Q: A methionine sits at the end of a helix, just before a glycine-rich loop, in the site we are looking at. The protein is the PTS system nitrogen regulatory IIA from Planctomycetota, and its partner is a 93-residue minibinder.

Target: MKLTELVTRESVVEDIQSTDKKGALREVAEALRAARKPTAFKAADVLEALLKREKMGTTGMGGGVALPHAKVEGLSGLYGAFGRSKAGVEYGAVDGERVHVMFMILSPPSEANAHLAALKRLSAGIRLPNMLKFLRAAKGAKEIWDLLREMDETVGA

Starting binder: NKRIEEKKKFLRETKRRLKILIKRASGKDRKVLKQLLKEFEKIEEKLLENDFDIKQKAFKAFGKAIAKAYKKADAKYMIEVAFLITLAQAEFL

Predicted complex (target, then binder):
């Protein structure tokens, strides 16, 4: 599945306003819910699942990146959202640094293979030369979206 | 059993990816990555357990090793290690 099929233009948060982990996760989860207006899930249920997952070990990978992800009962498929924070989020990442780039992935428990494949694709895209620098410096949601498309084109199918 | 073999294959691939990082690194970075491989090998059998708490404890212990390694090795290698463990947690938990 392509990143631009997982994340929609409407689920791109150009500048996360909260500076704490819970607030940042809530902000991005709410953007995801809003992007899927006729949806069967509540942002609060997603936030609860994400925080439960965080207790098993931070999803803040270091280098300014977090990959919040959770398996959520009742979802009809995979959902993704992107958030960028200019100020940085006190996320509790493994390197102790603030998080500026966040990719959120949610899936039903029955889609474990697709969930893993999405995480693998994101990792490959994040590791492209200068990609994190470009995402962090992006001027707006349109530029962020163009960078996500570039990830898809460069990482391939 | 097929599920156990799939999990063992996943662990072998994780170690393969760590060994690739070791080959690309040099000096202090290589030393740190080799130590992380040893730490991962210590928890492998625990990750094959059916008990969720045993697996979670194993991942927490390795996470502490990653945090220490971040203080010593270049972030470009440590981000890849953190990603490999995130994938493993998604597979085993």
């Amino acid at each position: 599945m392509k990143l631009t099929e997982l994340v929609t233009r409407e689920s791109v948060v150009e500048d996360i306003q909260s500076t704490d982990k819970k607030g940042a996760l809530r902000e991005v989860a709410e953007a995801l819910r809003a992007a899927r207006k006729p949806t069967a899930f509540k942002a609060a249920d997603v936030l609860e699942a994400l925080l439960k997952r965080e207790k098993m070990g931070t999803t803040g990978m270091g280098g300014g990146v977090a990959l919040p992800h959770a398996k959520v009962e009742g979802l009809s498929g995979l959902y993704g959202a992107f958030g960028r924070s200019k100020a940085g989020v006190e996320y509790g990442a493994v390197d102790g640094e603030r998080v500026h780039v966040m990719f959120m992935i949610l899936s039903p428990p029955s889609e474990a293979n697709a969930h893993l494949a999405a995480l693998k694709r994101l990792s490959a895209g994040i590791r492209l030369p200068n990609m994190l620098k470009f995402l962090r410096a992006a001027k707006g949601a349109k530029e962020i979206w163009d960078l996500l498309r570039e990830m898809d084109e460069t990482v391939g199918a | 059993n097929k599920r156990i073999e799939e999990k063992k294959k996943f662990l072998r691939e994780t170690k393969r990816r760590l060994k690739i990082l070791i080959k690309r690194a040099s000096g202090k970075d290589r030393k740190v990555l080799k130590q992380l491989l040893k730490e991962f090998e210590k928890i492998e059998e625990k990750l094959l357990e059916n008990d969720f708490d045993i697996k979670q404890k194993a991942f927490k212990a390795f996470g502490k090793a990653i945090a220490k390694a971040y203080k010593k090795a270049d972030a470009k290698y440590m981000i890849e290690v953190a990603f490999l463990i995130t994938l493993a947690q998604a597979e085993f938990l």

How do they meet?

A: Every structure and outcome here is a computed prediction, with no laboratory measurement behind it. That methionine, the target's Met56, touches the binder's Phe52 and Leu93. The binder's third helix also reaches the target's loops around Met61 and Val94, while its fourth lies against the target helix running from Leu116 to Arg127.

Q: What happens with I79Y and L87Q, both in the fourth helix?

A: The design takes a large predicted loss. Binder Ile79 only grazes target Met61 and Gly62, while Leu87 nestles against target Leu116, Leu119 and Lys120. After the edits, no reliable pose emerges. A polar glutamine may suit that greasy patch poorly, or the tyrosine may crowd the loop.

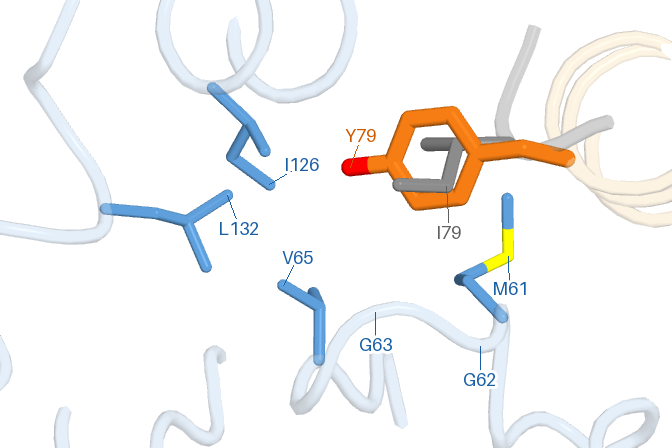
I79Y near target Met61, Gly62 and Gly63, with the old side chain gray, the new one orange and the target's residues blue. Each close-up shows one of several predicted models, with close polar atoms joined by dashes; some don't hold up in repeat predictions, and the text doesn't count them.

Q: And Y70Q with E80D?

A: Predicted binding is weaker. Binder Tyr70, in the third helix, hydrogen-bonds to the backbone of target Met61 and rests on Gly62, Val94 and Asp95. Glutamine keeps only Val94. In the fourth helix, the shorter Asp80 retains the salt bridge to target Arg127 but no longer lies against it. The pose shifts too, so the loss may reach beyond either side chain.

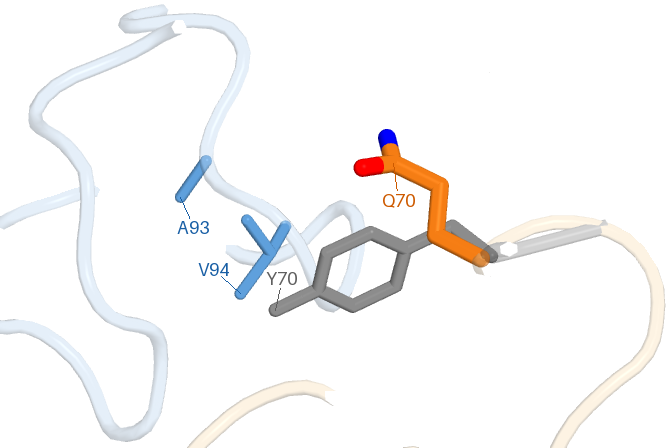
Y70Q beside target Ala93 and Val94, with the old binder laid onto the new pose.

Q: How about Q56T and G63L, in the third helix?

A: This design scores far above the start and becomes the parent sequence. Binder Thr56 settles against target Met56, which the glutamine only brushed. Leu63 reaches target Gly57, where the binder's glycine made no lasting contact. Leucine probably both adds nonpolar surface and steadies the helix, though the two edits share the credit.

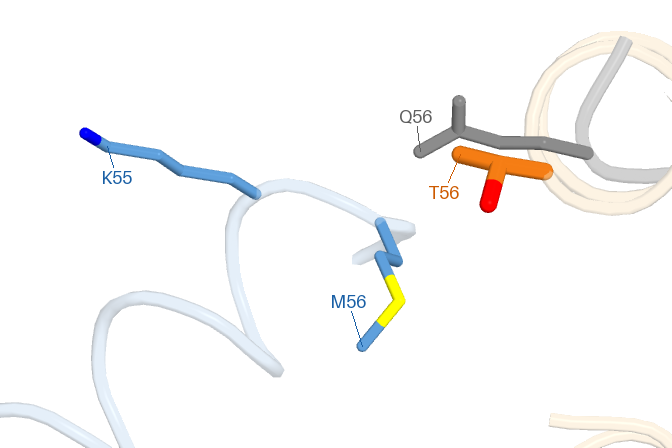
Q56T beside target Lys55 and Met56.

Q: What do L63P and L93I do?

A: They are predicted to weaken binding greatly. Pro63 only skims target Gly57, and binder Phe52 and Thr56 leave target Met56. At the binder's tail, Ile93 keeps Met56 and adds target Arg53 and a backbone hydrogen bond to Lys71. Proline tends to break helices, which could outweigh those additions.

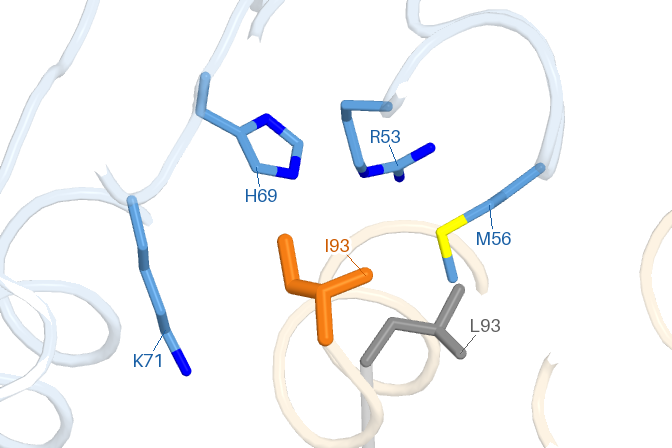
L93I among target Arg53, Met56, His69 and Lys71.

Q: What about I66V and E80R?

A: The design scores far below the parent sequence. In the third helix, the smaller Val66 loses isoleucine's contact with target Val94. Binder Arg80 still lies against target Arg127, but a salt bridge gives way to two neighboring positive charges, which plausibly repel.

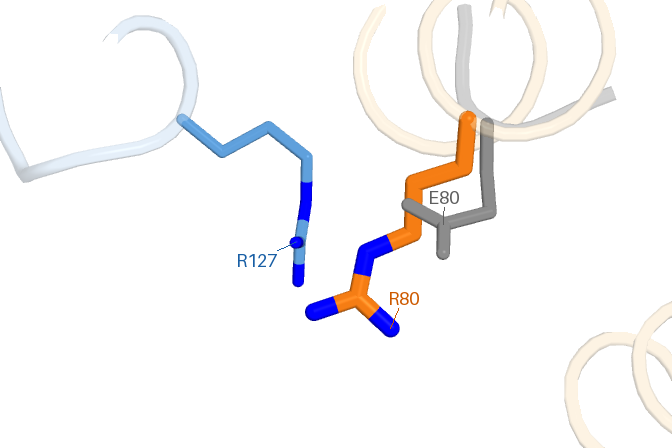
E80R beside target Arg127.

Q: How do T56Q and Q89E fare?

A: They bring a predicted loss. Binder Gln56 still touches target Met56. In the fourth helix, Glu89 trades glutamine's hydrogen bond to target Arg53 for a salt bridge and also hydrogen-bonds to His69. Elsewhere, some contacts form and others vanish, including binder Lys60's hydrogen bond to the backbone of target Lys55. The attractive new charge pair does not ensure a better design.

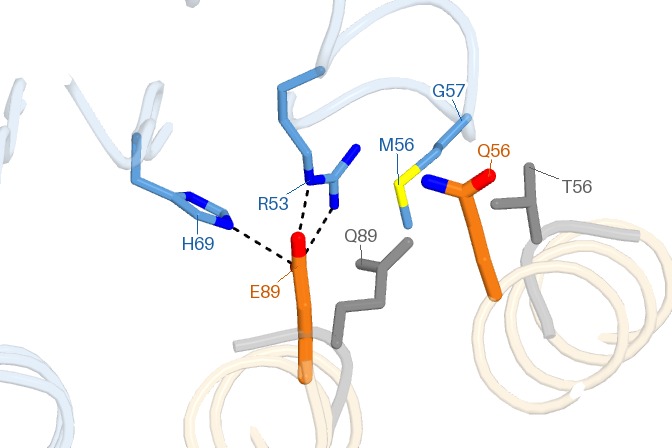
Q89E and T56Q with target Arg53, Met56, Gly57 and His69.

Q: And L63A with Y70H?

A: Predicted binding is much weaker. Binder Ala63 no longer reaches target Gly57. His70 stays on target Val94 and Asp95 but lacks the hydrogen bond to Met61. Both side chains shrink, so the third helix probably fits the target's loops less snugly.

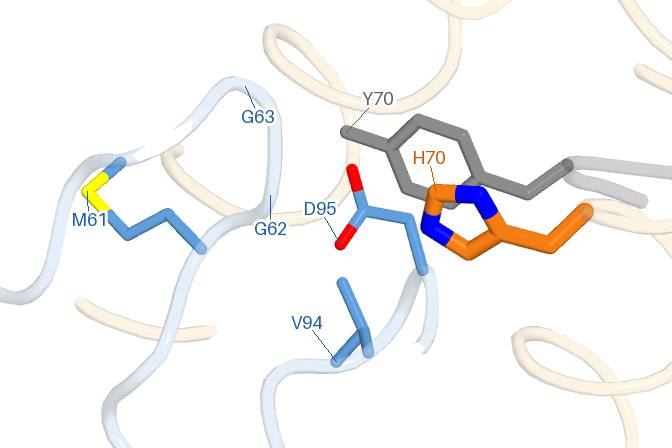
Y70H near target Met61, Gly62, Val94 and Asp95.

Q: What comes of A67M and L93I?

A: A large predicted loss follows. In the parent sequence, binder Ala67, in the third helix, just brushes target Val94, and Leu93 rests on target Met56. The edited binder has no dependable pose. There may be too little room for methionine, though the isoleucine could also contribute.

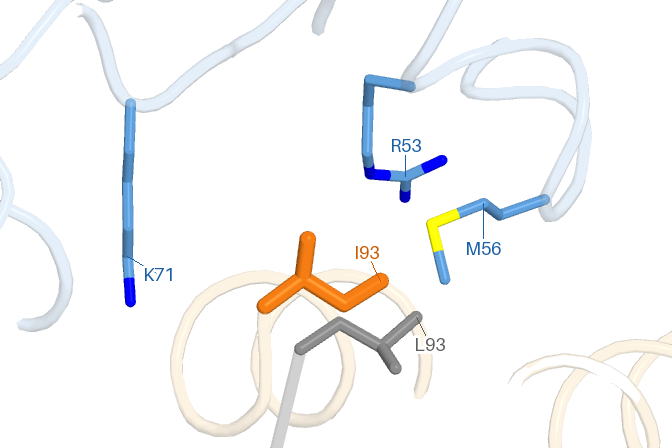
L93I near target Arg53, Met56 and Lys71.

Q: What about K60R and L93I?

A: The design scores below the parent sequence. Like lysine, binder Arg60 in the third helix hydrogen-bonds to the backbone of target Lys55 and lies against Met56. Ile93 keeps Met56 too. Binder Gln89 packs less against target Arg53, but the contacts hardly explain the loss.

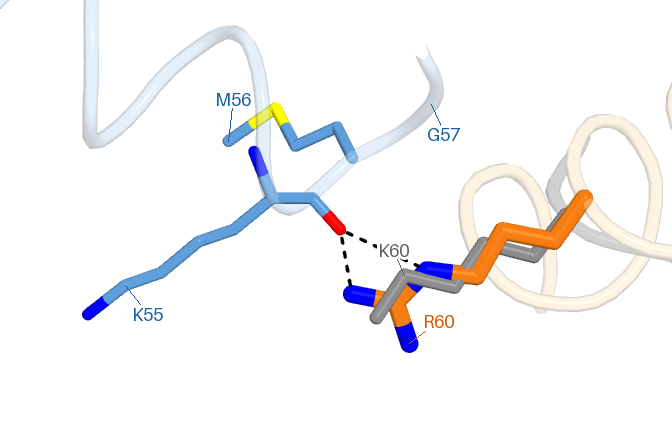
K60R beside target Lys55, Met56 and Gly57.

Q: How about R3Q and Y70L?

A: These edits are predicted to weaken binding sharply, and the pose becomes uncertain. Binder Arg3, in the first helix, has no stable target contact to lose. That points tentatively to position 70, where leucine may be a poor substitute for a flat ring against target Val94 and Asp95.

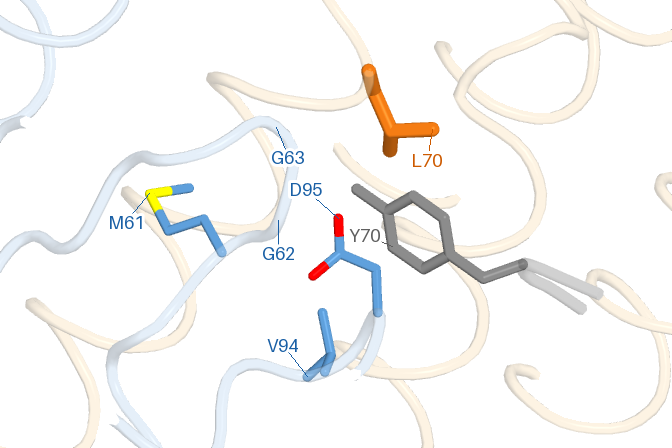
Y70L near target Met61, Val94 and Asp95, with the variant laid onto the earlier design's pose.

Q: And K60F with Y70A?

A: Predicted binding is far weaker. Binder Phe60 keeps target Met56, and Ala70 keeps target Val94 and Asp95, but the hydrogen bonds to the Lys55 and Met61 backbones both disappear. Alanine also offers much less surface than tyrosine, and either change could matter.

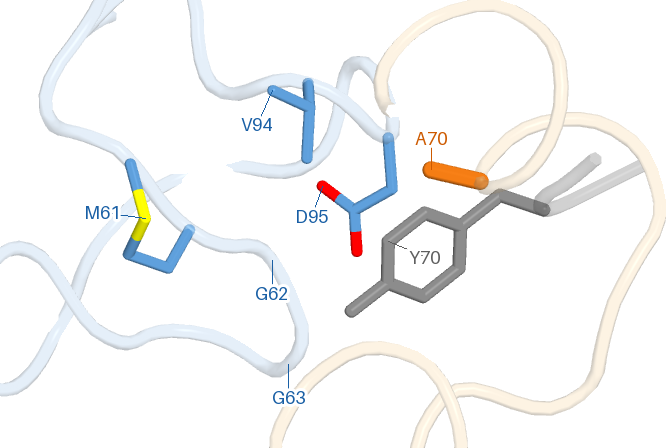
Y70A near target Met61, Gly62, Val94 and Asp95.

Q: What do A90L and L93E do?

A: The design falls far below the parent sequence in predicted binding. Late in the fourth helix, Leu90 presses on target His115 and Leu116, which alanine scarcely reaches, and makes a backbone hydrogen bond to Lys71. Glu93 forms a salt bridge with target Arg53 but leaves Met56, as does binder Phe52. Uncovering that methionine may cost more than the new contacts return.

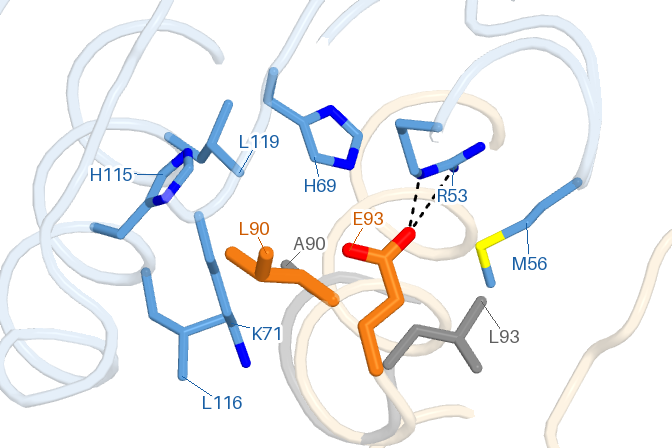
A90L and L93E among target Arg53, Met56, Lys71, His115 and Leu116.

Q: How do R17H and Q89E fare?

A: They give a large predicted loss. In the first helix, His17 removes a positive charge from beside target Arg127. Glu89 again pairs with target Arg53 and His69, while binder Phe52 leaves target Met56. The charge changes look favorable, so the contacts leave the size of this loss unexplained.

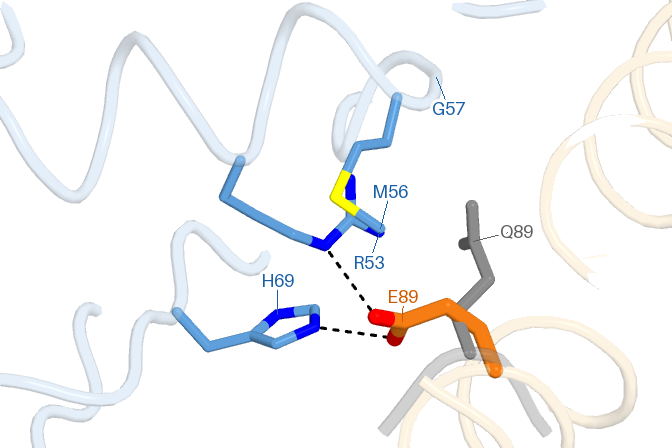
Q89E with target Arg53, Met56, Gly57 and His69.

Q: What about R3F and Y70F?

A: Predicted binding is about the same, and the parent sequence stays. Binder position 3 remains out of contact. Phe70 keeps target Val94 and Asp95 without the hydrogen bond to Met61, and binder Ile79 gains target Gly62 and Gly63. Since designs with glutamine, histidine, leucine or alanine at 70 all lose, the six-membered ring seems to matter more than the hydroxyl.

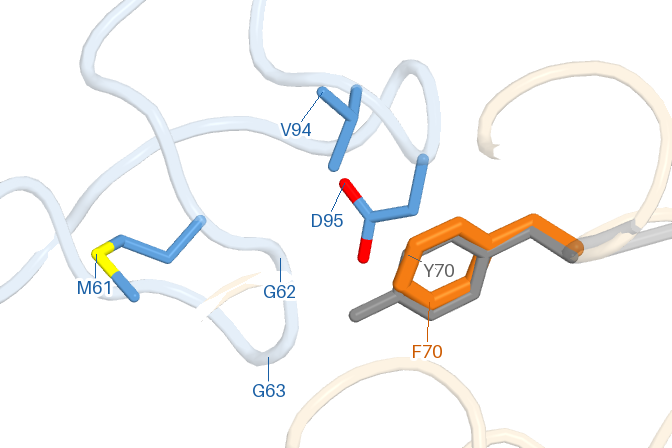
Y70F near target Met61, Gly62, Val94 and Asp95.

Q: And E13G with A67G?

A: This design is a predicted gain and becomes the parent sequence. Binder position 13, in the first helix, has no stable target contact either way, and Gly67 grazes target Val94 as alanine does. Nearby, binder Lys60 gains target Gly57, Leu63 gains Val94, and Ile79 gains Val65. Removing a methyl group may let the helix sit closer, consistent with the loss when 67 is methionine, but neither edit is tested alone.

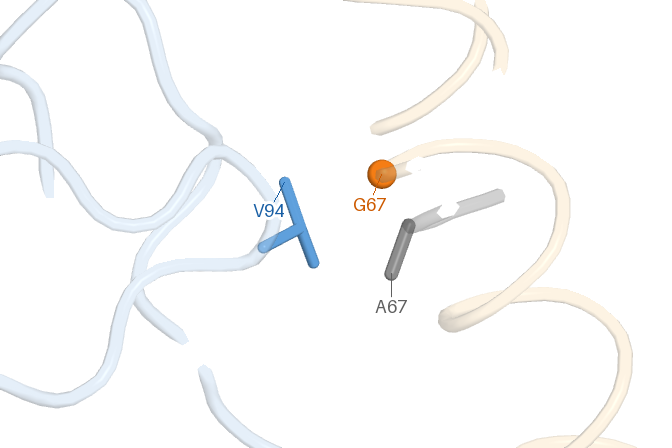
A67G beside target Val94.

Q: What comes of T56I and F83L?

A: They are predicted to strengthen binding, and both carry forward. Binder Ile56 stays on target Met56 with a wholly nonpolar side chain. In the fourth helix, Leu83 gives up phenylalanine's contacts with target Met61 and Leu67, keeps Ser123 and Ile126, and adds Arg127. Either a greasier partner for Met56 or a better fit along the target helix could explain the gain.

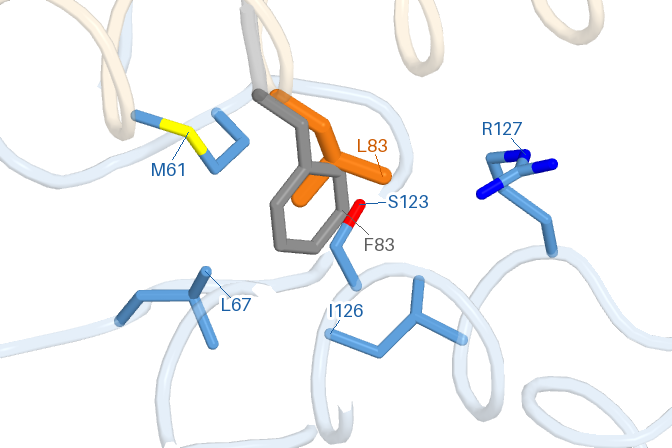
F83L among target Met61, Leu67, Ser123, Ile126 and Arg127.

Q: Which design is best overall?

A: That last one, which scores far above the start and has a confidently predicted interface. Relative to the start, it carries E13G, Q56I, G63L, A67G and F83L.

Final binder: NKRIEEKKKFLRGTKRRLKILIKRASGKDRKVLKQLLKEFEKIEEKLLENDFDIKIKAFKAFLKAIGKAYKKADAKYMIEVALLITLAQAEFL

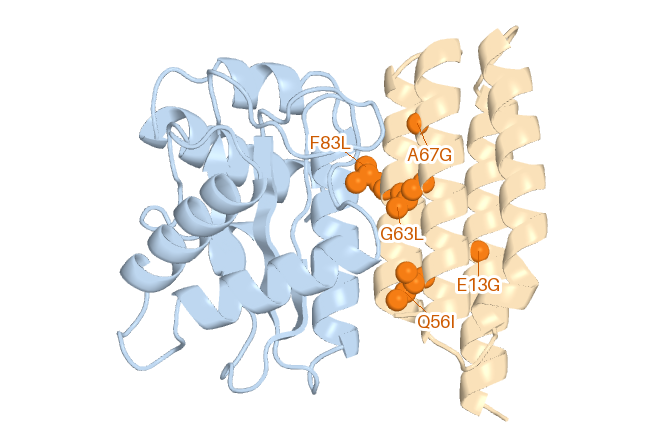
The whole final complex, with the target pale blue, the binder pale orange and side chains that differ from the start as orange spheres.

Q: What does this target want from a binder?

A: The predictions favor nonpolar cover for target Met56, supplied by binder Ile56, Leu93 and the stem of Lys60, whose tip can hydrogen-bond to the target backbone. Against the target's Gly57 and Val94 loops, they favor leucine at binder position 63, tyrosine or phenylalanine at 70, and very little side chain at 67.

In the binder's fourth helix, the favored design sets Ile79 on target Val65, Ala82 on Met61, Leu83 on Ser123 and Ile126, and Leu87 on Leu116, Leu119 and Lys120. Its Glu80 pairs with target Arg127, and its neutral Gln89 hydrogen-bonds to Arg53.

Because the edits come in pairs, the warnings are inferences. The predictions argue against proline or alanine at binder position 63, bulk at 67, losing the large ring at 70, a positive charge at 80, and replacing Leu87 with glutamine or Leu93 with isoleucine. They also discourage glutamate at 89 or 93, where the new salt bridges to target Arg53 appear only in designs with weaker predicted binding.